The target is an S-phase kinase-associated protein 1-like protein from the tardigrade Paramacrobiotus metropolitanus. SKP1 proteins are best known as adaptors that link F-box proteins to the rest of a ubiquitin ligase.

Target sequence: MDQKVTLESKDENTIEVELNAVKHSKLIKEMLINLGQWPNADGTPSKPIKDGDEAIPLAEVKFAVLEKIVEWLNQYKDQPELAEDEESVILRKLDDVADWDKEWLGKMRRGQIYELVMGANYMNIRGLVEACCKTIASWLKNKTPEQIRAEFGIKNDFTPEEEEKIRRETEWCEPDRDLV

The binder sits on the later part of this chain, mostly on helices. Y114, V117, M118, N121 and C133 line one stretch, I136, A137 and L140 continue it, and P145, E146, I148, R149 and F152 lie at the far end. A loop carrying L91, R92 and L94 borders the site. The surface is largely greasy, with charged residues such as R92, E130, K141 and R149 around it.

The binder is a 64-residue minibinder whose helices 3 and 4 do most of the work. Both the structures and the outcomes below come from a structure prediction model; nothing here was measured in the lab.

Starting design: MFEEIKKKFGEEAKEAVEKVVEKYPDNIEKRIEAAFLELKDALGGNIEKAFKAIEFLAELEKRR

This is the structural model for those sequences.
């Protein structure tokens, strides 16, 4: 688990990460398992990761985001992977973000956190996605719909035709002169 | 509200919001906070769609 793999960002920069850190990324772990390069559970030898091997391309992750992801992975390299039964037990606790995650995320701009959660989701790093999403959720609780839209850069996805249809349906459903 | 959510985001999103309303019937702030997390999962982990869904839910809550 002290072997390293080279990751390549969308903007073609590279960074090395230990297998013990990158175990938290299901994307990378499954890729290496399929290549026979992930350590076998029974201790039998696996294919080594050689210096000349191509970097694993991460087409959706900019280097600045990838550097932050690697910081998180290195912080948690000595922690076990999240088990599936842990996922089934959790009833979406709102305030269980680790102290290190809170401090680390708290130093980032909101736009960085949005990019971070998208990159973490692409790499299937469940622990990081959860920390980011709980942080984002804490920002939402006092915001109006207009503030949410402005905060996240969300554009209205409804076509003009869909918006007109909704307006007409609202008029049809309006009670006229009902007895009260 | 639940049927409006179902129409735009599907049955799983409706069920997610129903669960949140049941858990936090009197705390709109916790409902919004919890709903984002539950909508993310109900929408297949699609975080962008969860943002759109939470904006829509916040609009419905404003009307109440």
């Amino acid at each position: 688990m002290d072997q390293k793999v080279t990751l390549e960002s969308k903007d073609e920069n590279t960074i090395e990460v230990e297998l013990n850190a990158v175990k938290h990324s299901k994307l990378i772990k499954e890729m290496l398992i399929n290549l026979g390069q992930w350590p076998n559970a029974d201790g039998t030898p696996s294919k080594p990761i050689k210096d000349g091997d191509e970097a694993i391309p991460l087409a959706e992750v900019k280097f600045a985001v990838l550097e932050k992801i690697v910081e998180w992975l290195n912080q948690y390299k000595d922690q076990p992977e999240l088990a599936e039964d842990e996922e089934s037990v959790i009833l979406r606790k709102l305030d269980d973000v680790a102290d290190w995650d809170k401090e680390w995320l708290g130093k980032m701009r909101r736009g960085q956190i949005y990019e971070l959660v998208m990159g973490a989701n692409y790499m299937n790093i469940r622990g990081l996605v959860e920390a980011c999403c709980k942080t984002i959720a804490s920002w939402l609780k006092n915001k109006t719909p207009e503030q949410i839209r402005a905060e996240f850069g969300i554009k209205n996805d409804f076509t003009p035709e869909e918006e007109e249809k909704i307006r007409r349906e609202t008029e049809w459903c309006e009670p006229d002169r009902d007895l009260v | 509200m639940f049927e409006e959510i179902k129409k735009k985001f599907g049955e799983e999103a409706k069920e997610a919001v129903e669960k949140v309303v049941e858990k936090y019937p009197d705390n709109i702030e916790k409902r919004i906070e919890a709903a984002f997390l539950e909508l993310k999962d109900a929408l297949g982990g699609n975080i962008e769609k969860a943002f759109k869904a939470i904006e829509f839910l916040a609009e419905l809550e404003k009307r109440r």

In the starting design, F36, L37 and I47 cover the greasy center, while E38 and D41 form salt bridges with R92, and E55 with R149. Each design below carries one mutation and is compared with the best design so far.

The first design carried F51M, in helix 4, and it ranked better than the start. F51 had packed on the target's Y114, I136 and F152; M51 kept Y114 and F152 but lost I136. Elsewhere, the binder's A34 picked up L94 and K40 picked up V129. Methionine is nonpolar like phenylalanine but not aromatic, and may simply suit this greasy spot better. F51M was carried forward.

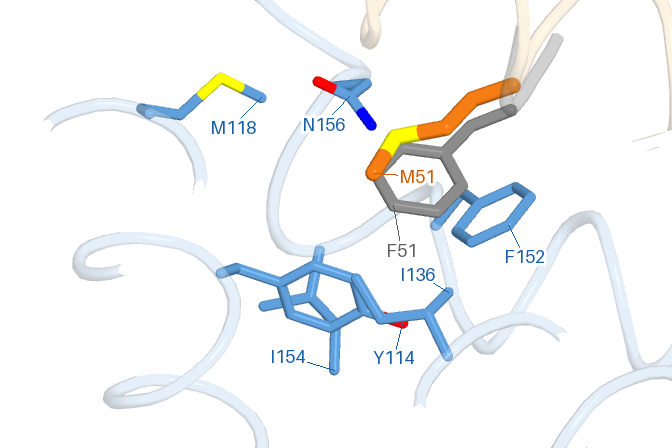
Close-up of F51M, with the old side chain in gray, the new one in orange and target residues including Y114, I136 and F152 in blue. Each close-up shows one of several predicted models, with close polar atoms joined by dashes; the text follows the consensus of the predictions, so the two can differ.

Next came E38D, in helix 3, and computed binding went down sharply. E38 had packed on L91 and formed a salt bridge with R92 in the target's loop. With D38 the model could no longer place the binder with confidence. Aspartate has the same charge on a shorter side chain, so reach probably matters here as well as charge. The best design so far still had E38.

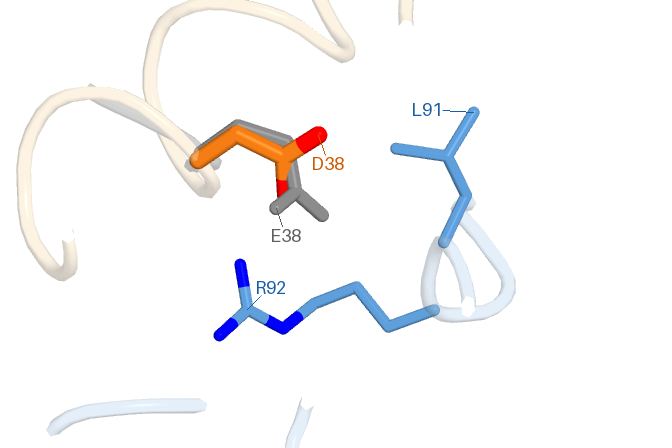
Close-up of E38D, laid onto the earlier design's pose, with the target's L91 and R92.

In I47M, a mutation near the start of helix 4, the modelled interaction became much weaker. I47 had been packed among V117, M118, N121 and C133, and the mutant gave no pose the model trusted. Both side chains are nonpolar, so the likelier problem is shape: methionine is longer and unbranched, and may not fill the same space. I47 stayed.

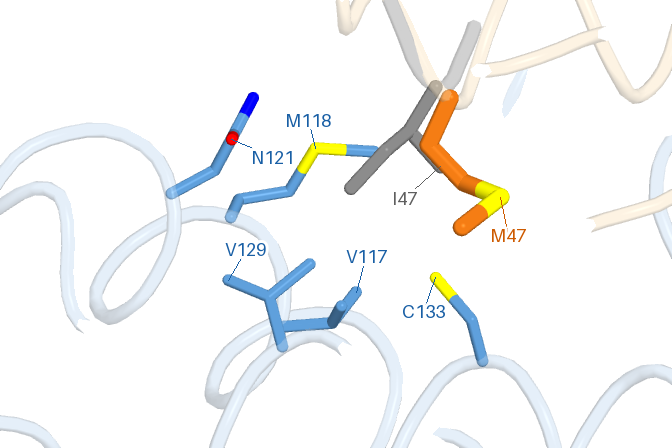
Close-up of I47M, laid onto the earlier design's pose, with the target's V117, M118, N121 and C133.

K40D reversed a charge in helix 3, and the design was far inferior by the score. K40 had packed on V129 and C133 and formed a salt bridge with E130, despite having the like-charged R92 nearby. The placement became uncertain with D40. An aspartate would be expected to repel E130 rather than pair with it, which may be the cause. The mutation was dropped.

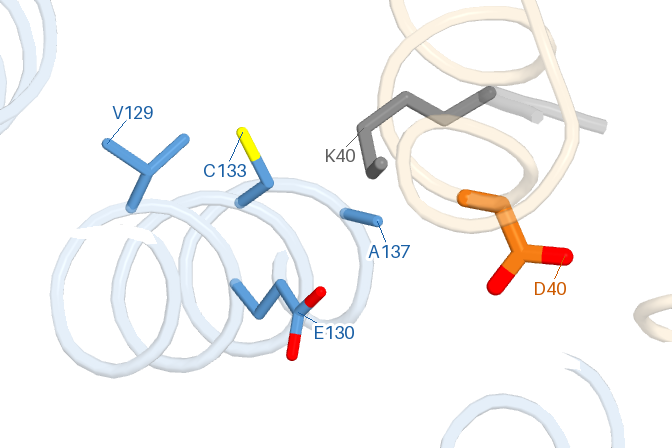
Close-up of K40D, with the target's V129, E130, C133 and A137.

F36W replaced one aromatic residue in helix 3 with a larger one, and the predicted affinity was much lower. F36 had packed against C133, I136, A137 and L140, right in the greasy center. No dependable pose came back for W36. Since tryptophan keeps the aromatic character, its extra bulk is the more likely difficulty. F36 was retained.

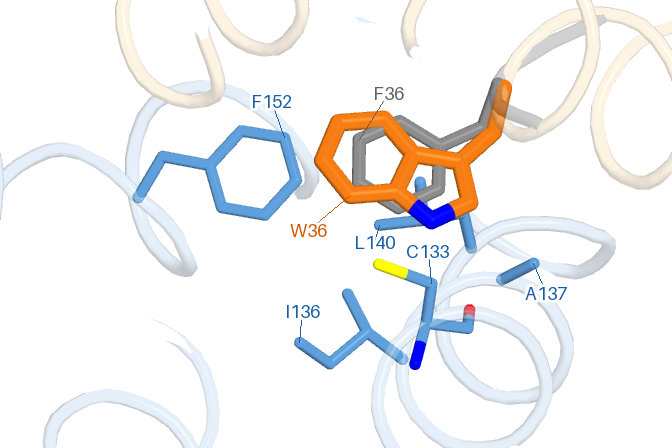
Close-up of F36W, laid onto the earlier design's pose, with the target's C133, I136, A137 and L140.

L37Q put a polar side chain next door, and it ranked far worse. L37 had packed on R92, C133, K134 and A137, while its backbone made a hydrogen bond to R92. The model lost confidence in where the mutant sits. Glutamine is close to leucine in size but polar, so it probably pays a price for being buried against this surface. The best design so far was unchanged.

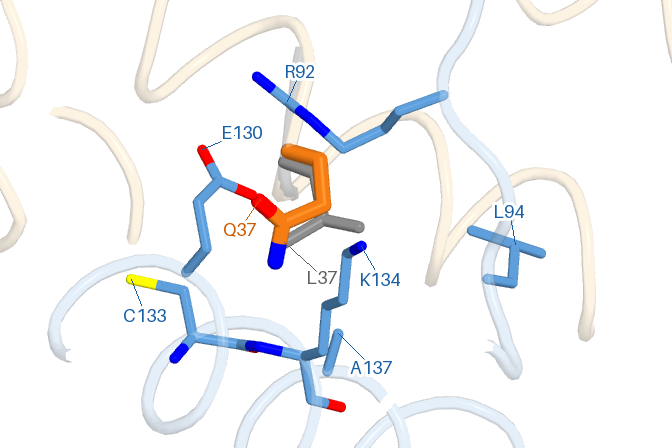
Close-up of L37Q, laid onto the earlier design's pose, with the target's R92, C133, K134 and A137.

L37F tried a greasy side chain at the same position, and again computed binding fell a long way. The contacts at stake were the same four residues, and once more the model could not settle on a pose. Here polarity cannot be the explanation, but size can: phenylalanine is bulkier than leucine. Taken together, the two mutations suggest a spot that wants a nonpolar side chain of about leucine's size. L37 remained.

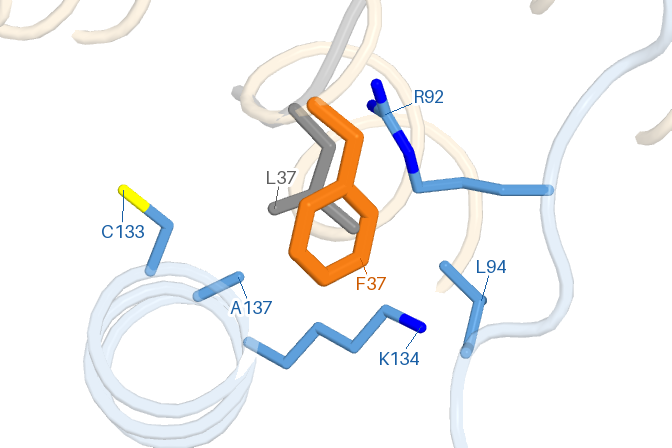
Close-up of L37F, laid onto the earlier design's pose, with the target's R92, C133, K134 and A137.

E55K flipped a charge in helix 4, and the modelled interaction was far weaker. E55 had both packed on R149 and formed a salt bridge with it. K55 left the model without a confident placement. Lysine and arginine are both positive, so an attraction was probably replaced by a repulsion. The design kept E55.

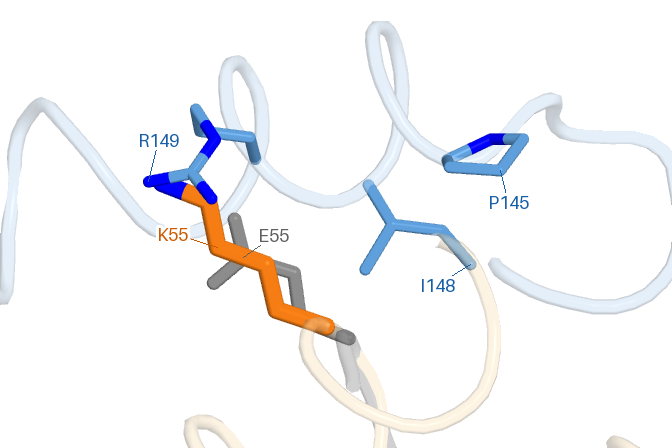
Close-up of E55K, laid onto the earlier design's pose, with the target's P145, I148 and R149.

E48F, near the start of helix 4, ranked worse, though the binder could still be placed. E48 had packed on M118. F48 made only glancing contact with M118 and N156, and the like-charge closeness between the binder's E59 and the target's E146 disappeared. A large aromatic side chain apparently found no good resting place here, even beside a greasy methionine. E48 was kept for the time being.

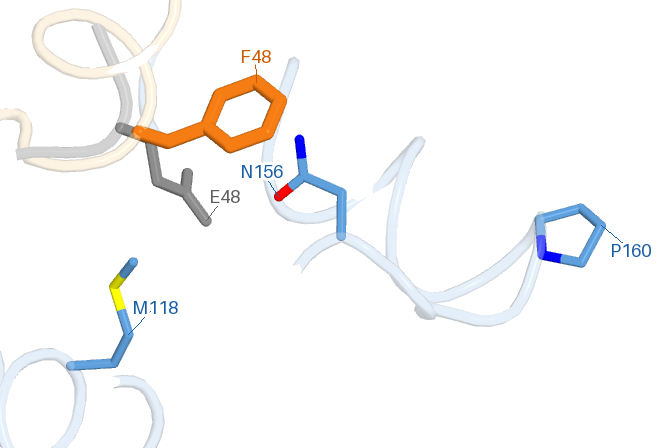
Close-up of E48F, with the target's M118, N156 and P160.

I32T, in helix 3, was far inferior by the score. I32 had packed on L140 and K141, and T32 yielded no reliable pose. Threonine is smaller than isoleucine and partly polar, so it likely gives L140 a poorer greasy partner. I32 was not replaced.

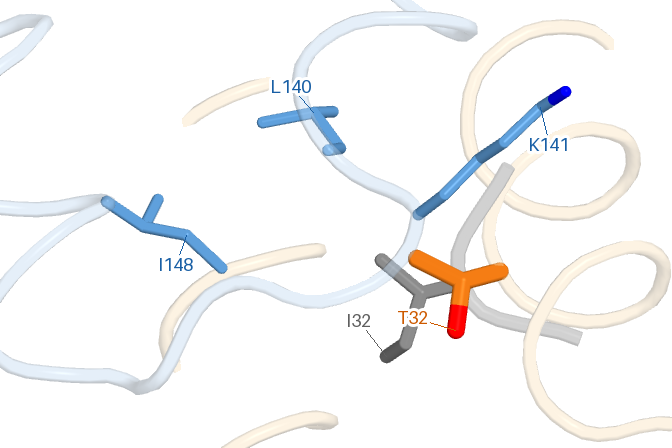
Close-up of I32T, with the target's L140, K141 and I148.

E48P returned to position 48, and this time the predicted affinity was higher. P48 still packed on M118, as E48 had, although the binder shifted somewhat in its pose. Proline is compact, nonpolar and uncharged, which may make it a better neighbor for methionine than glutamate, without the bulk of phenylalanine. Proline often disrupts helices, but it is tolerated more readily near their starts, where this position lies. This design, with E48P added to F51M, became the best so far.

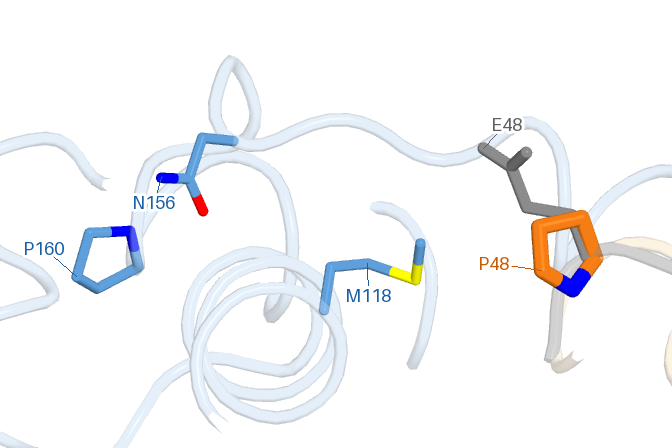
Close-up of E48P, with the target's M118, N156 and P160.

G45L, in the loop between helices 3 and 4, ranked worse. The backbone hydrogen bond from position 45 to N121 survived, and L45 also packed on R126. But the pose shifted: D41 exchanged its salt bridge with R92 for one with R126, K40 came close to the like-charged R126, A34 lost L94 and I47 lost N121. Glycine has no side chain, so leucine's added bulk may have forced the rearrangement. G45 was kept.

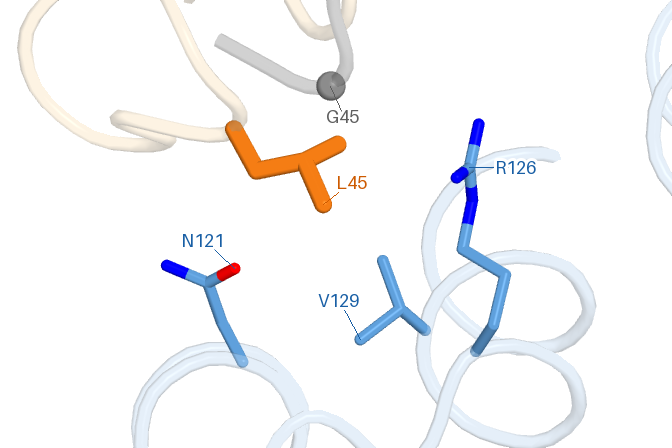
Close-up of G45L, with the target's N121, R126 and V129.

K23L, in helix 2, lowered computed binding. K23 had packed on L91, whereas L23 only grazed I90; meanwhile E29 gained a contact with N142. A greasy side chain might have been expected to do well beside L91, so polarity alone does not explain the result. The clearest change is the lost packing on L91. K23 stayed.

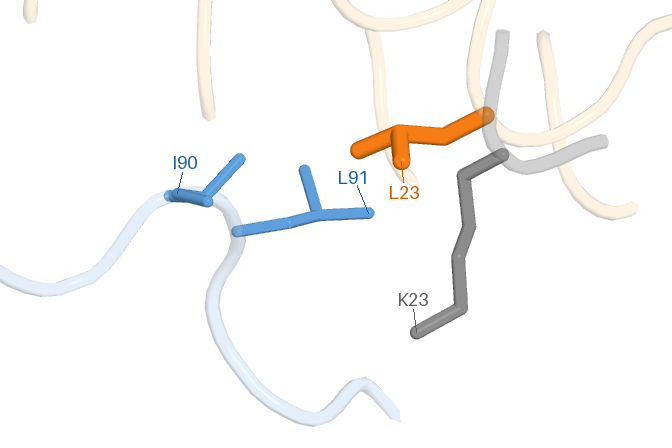
Close-up of K23L, with the target's I90 and L91.

K23W placed a large aromatic residue there, and the modelled interaction became much weaker. W23 packed on I90 and L94 instead of L91, and the pose shifted. On paper the new contacts look reasonable, so they don't account for such a large drop; tryptophan's size may have disturbed the fit. As with leucine, the packing on L91 was gone. The lysine was retained.

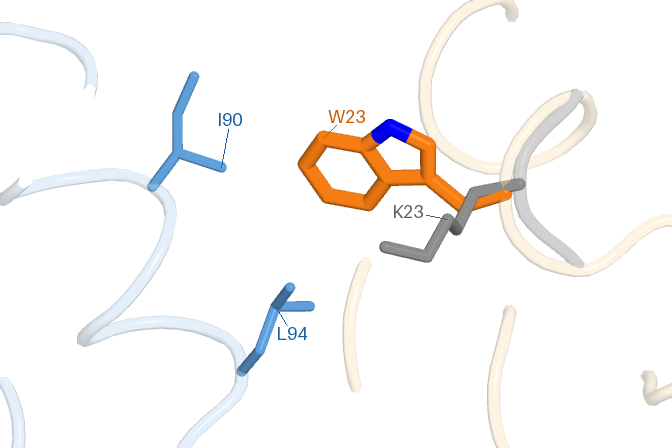
Close-up of K23W, with the old binder laid onto the new pose and the target's I90 and L94.

V20I, also in helix 2, was inferior by the score. V20 had packed on L91, but I20 touched it only lightly. Contacts deeper in the interface went too: L37 lost A137 and I47 lost C133. Isoleucine is only slightly larger than valine, yet that small increase may be enough to unsettle the neighbors. V20 held its place.

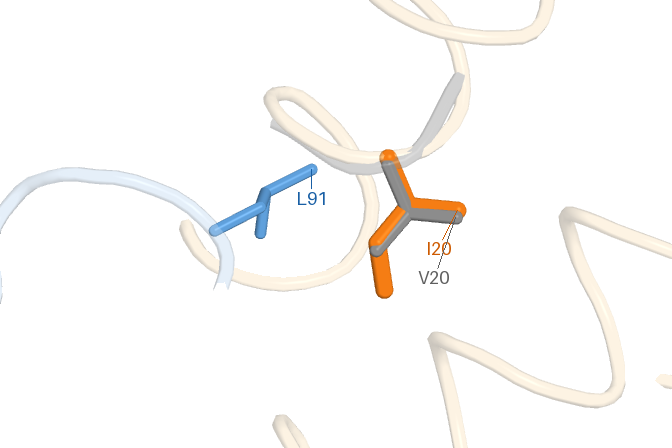
Close-up of V20I, with the old binder laid onto the new pose and the target's L91.

K62E, near the end of helix 4, ranked about level with the best design so far. K62 had packed on P145 and formed a salt bridge with E146. E62 kept the packing but gave up the salt bridge, while E59 was no longer close to E146. The lost attraction evidently counted for little in the prediction, perhaps because this is the edge of the interface. With no clear gain, K62 remained.

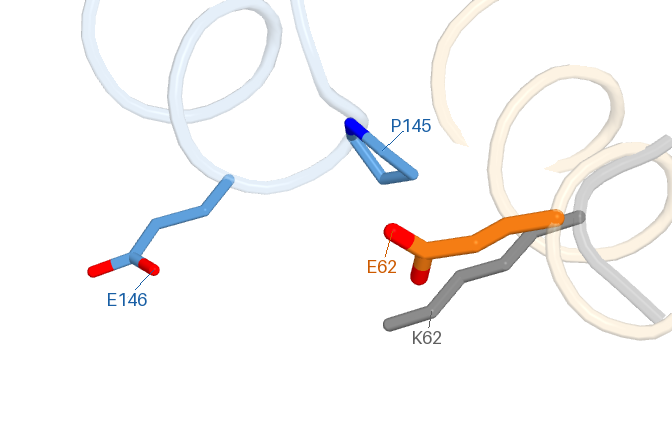
Close-up of K62E, with the target's P145 and E146.

R63N, one residue further along, left the predicted affinity essentially unchanged. Neither R63 nor N63 had a steady contact with the target, so a change from a charged side chain to a smaller, neutral one had little to act on. The design carried forward was still the one with R63.

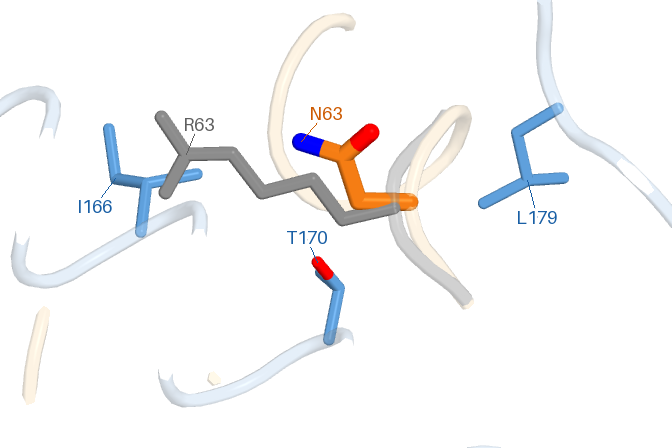
Close-up of R63N, with the old binder laid onto the new pose and the target's I166, T170 and L179.

The overall best is therefore the starting design with E48P/F51M, which ranked far better than the start. Each mutation was tested on its own against the best design of its moment, and each brought a predicted gain.

Final design: MFEEIKKKFGEEAKEAVEKVVEKYPDNIEKRIEAAFLELKDALGGNIPKAMKAIEFLAELEKRR

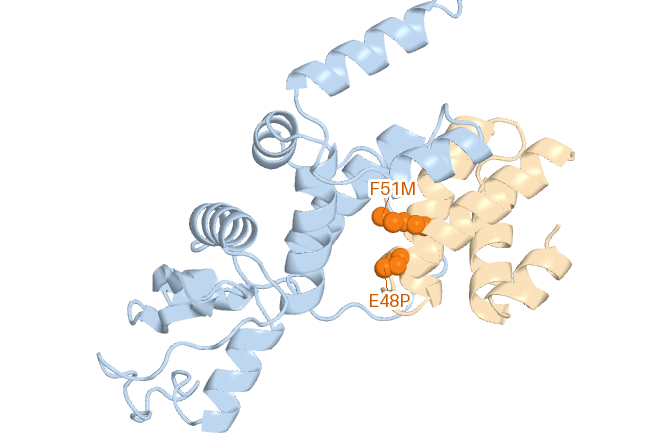
The whole final complex, with the target in pale blue, the binder in pale orange and the side chains that differ from the start, P48 and M51, as orange spheres.

What the predictions favor is a binder that fills the greasy center of this site closely. Position 36 wants phenylalanine rather than the larger tryptophan, against C133, I136, A137 and L140. Position 37 wants leucine, since both a polar and a bulkier replacement failed in the model. Isoleucine serves best of the residues tried at 47, beside V117 and M118, and at 32, beside L140. Methionine at 51 is favored over phenylalanine next to Y114 and F152, and at 48 a compact proline over M118 did better than either glutamate or phenylalanine.

Around that center, charge should complement the target. A glutamate at 38 for R92, with aspartate a poor substitute, a lysine at 40 near E130, and a glutamate at 55 for R149 all appear important. Charge reversal at 40 or 55 is best avoided.

The supporting positions prefer restraint. Glycine suits the loop at 45, while valine at 20 and lysine at 23 keep their packing on L91 better than the larger or greasier replacements tried, though the reason at 23 is unclear. At the end of helix 4, positions 62 and 63 tolerated the changes tested, so they look like the freer places to vary. In short, the predictions reward close fit and matched charge over added bulk.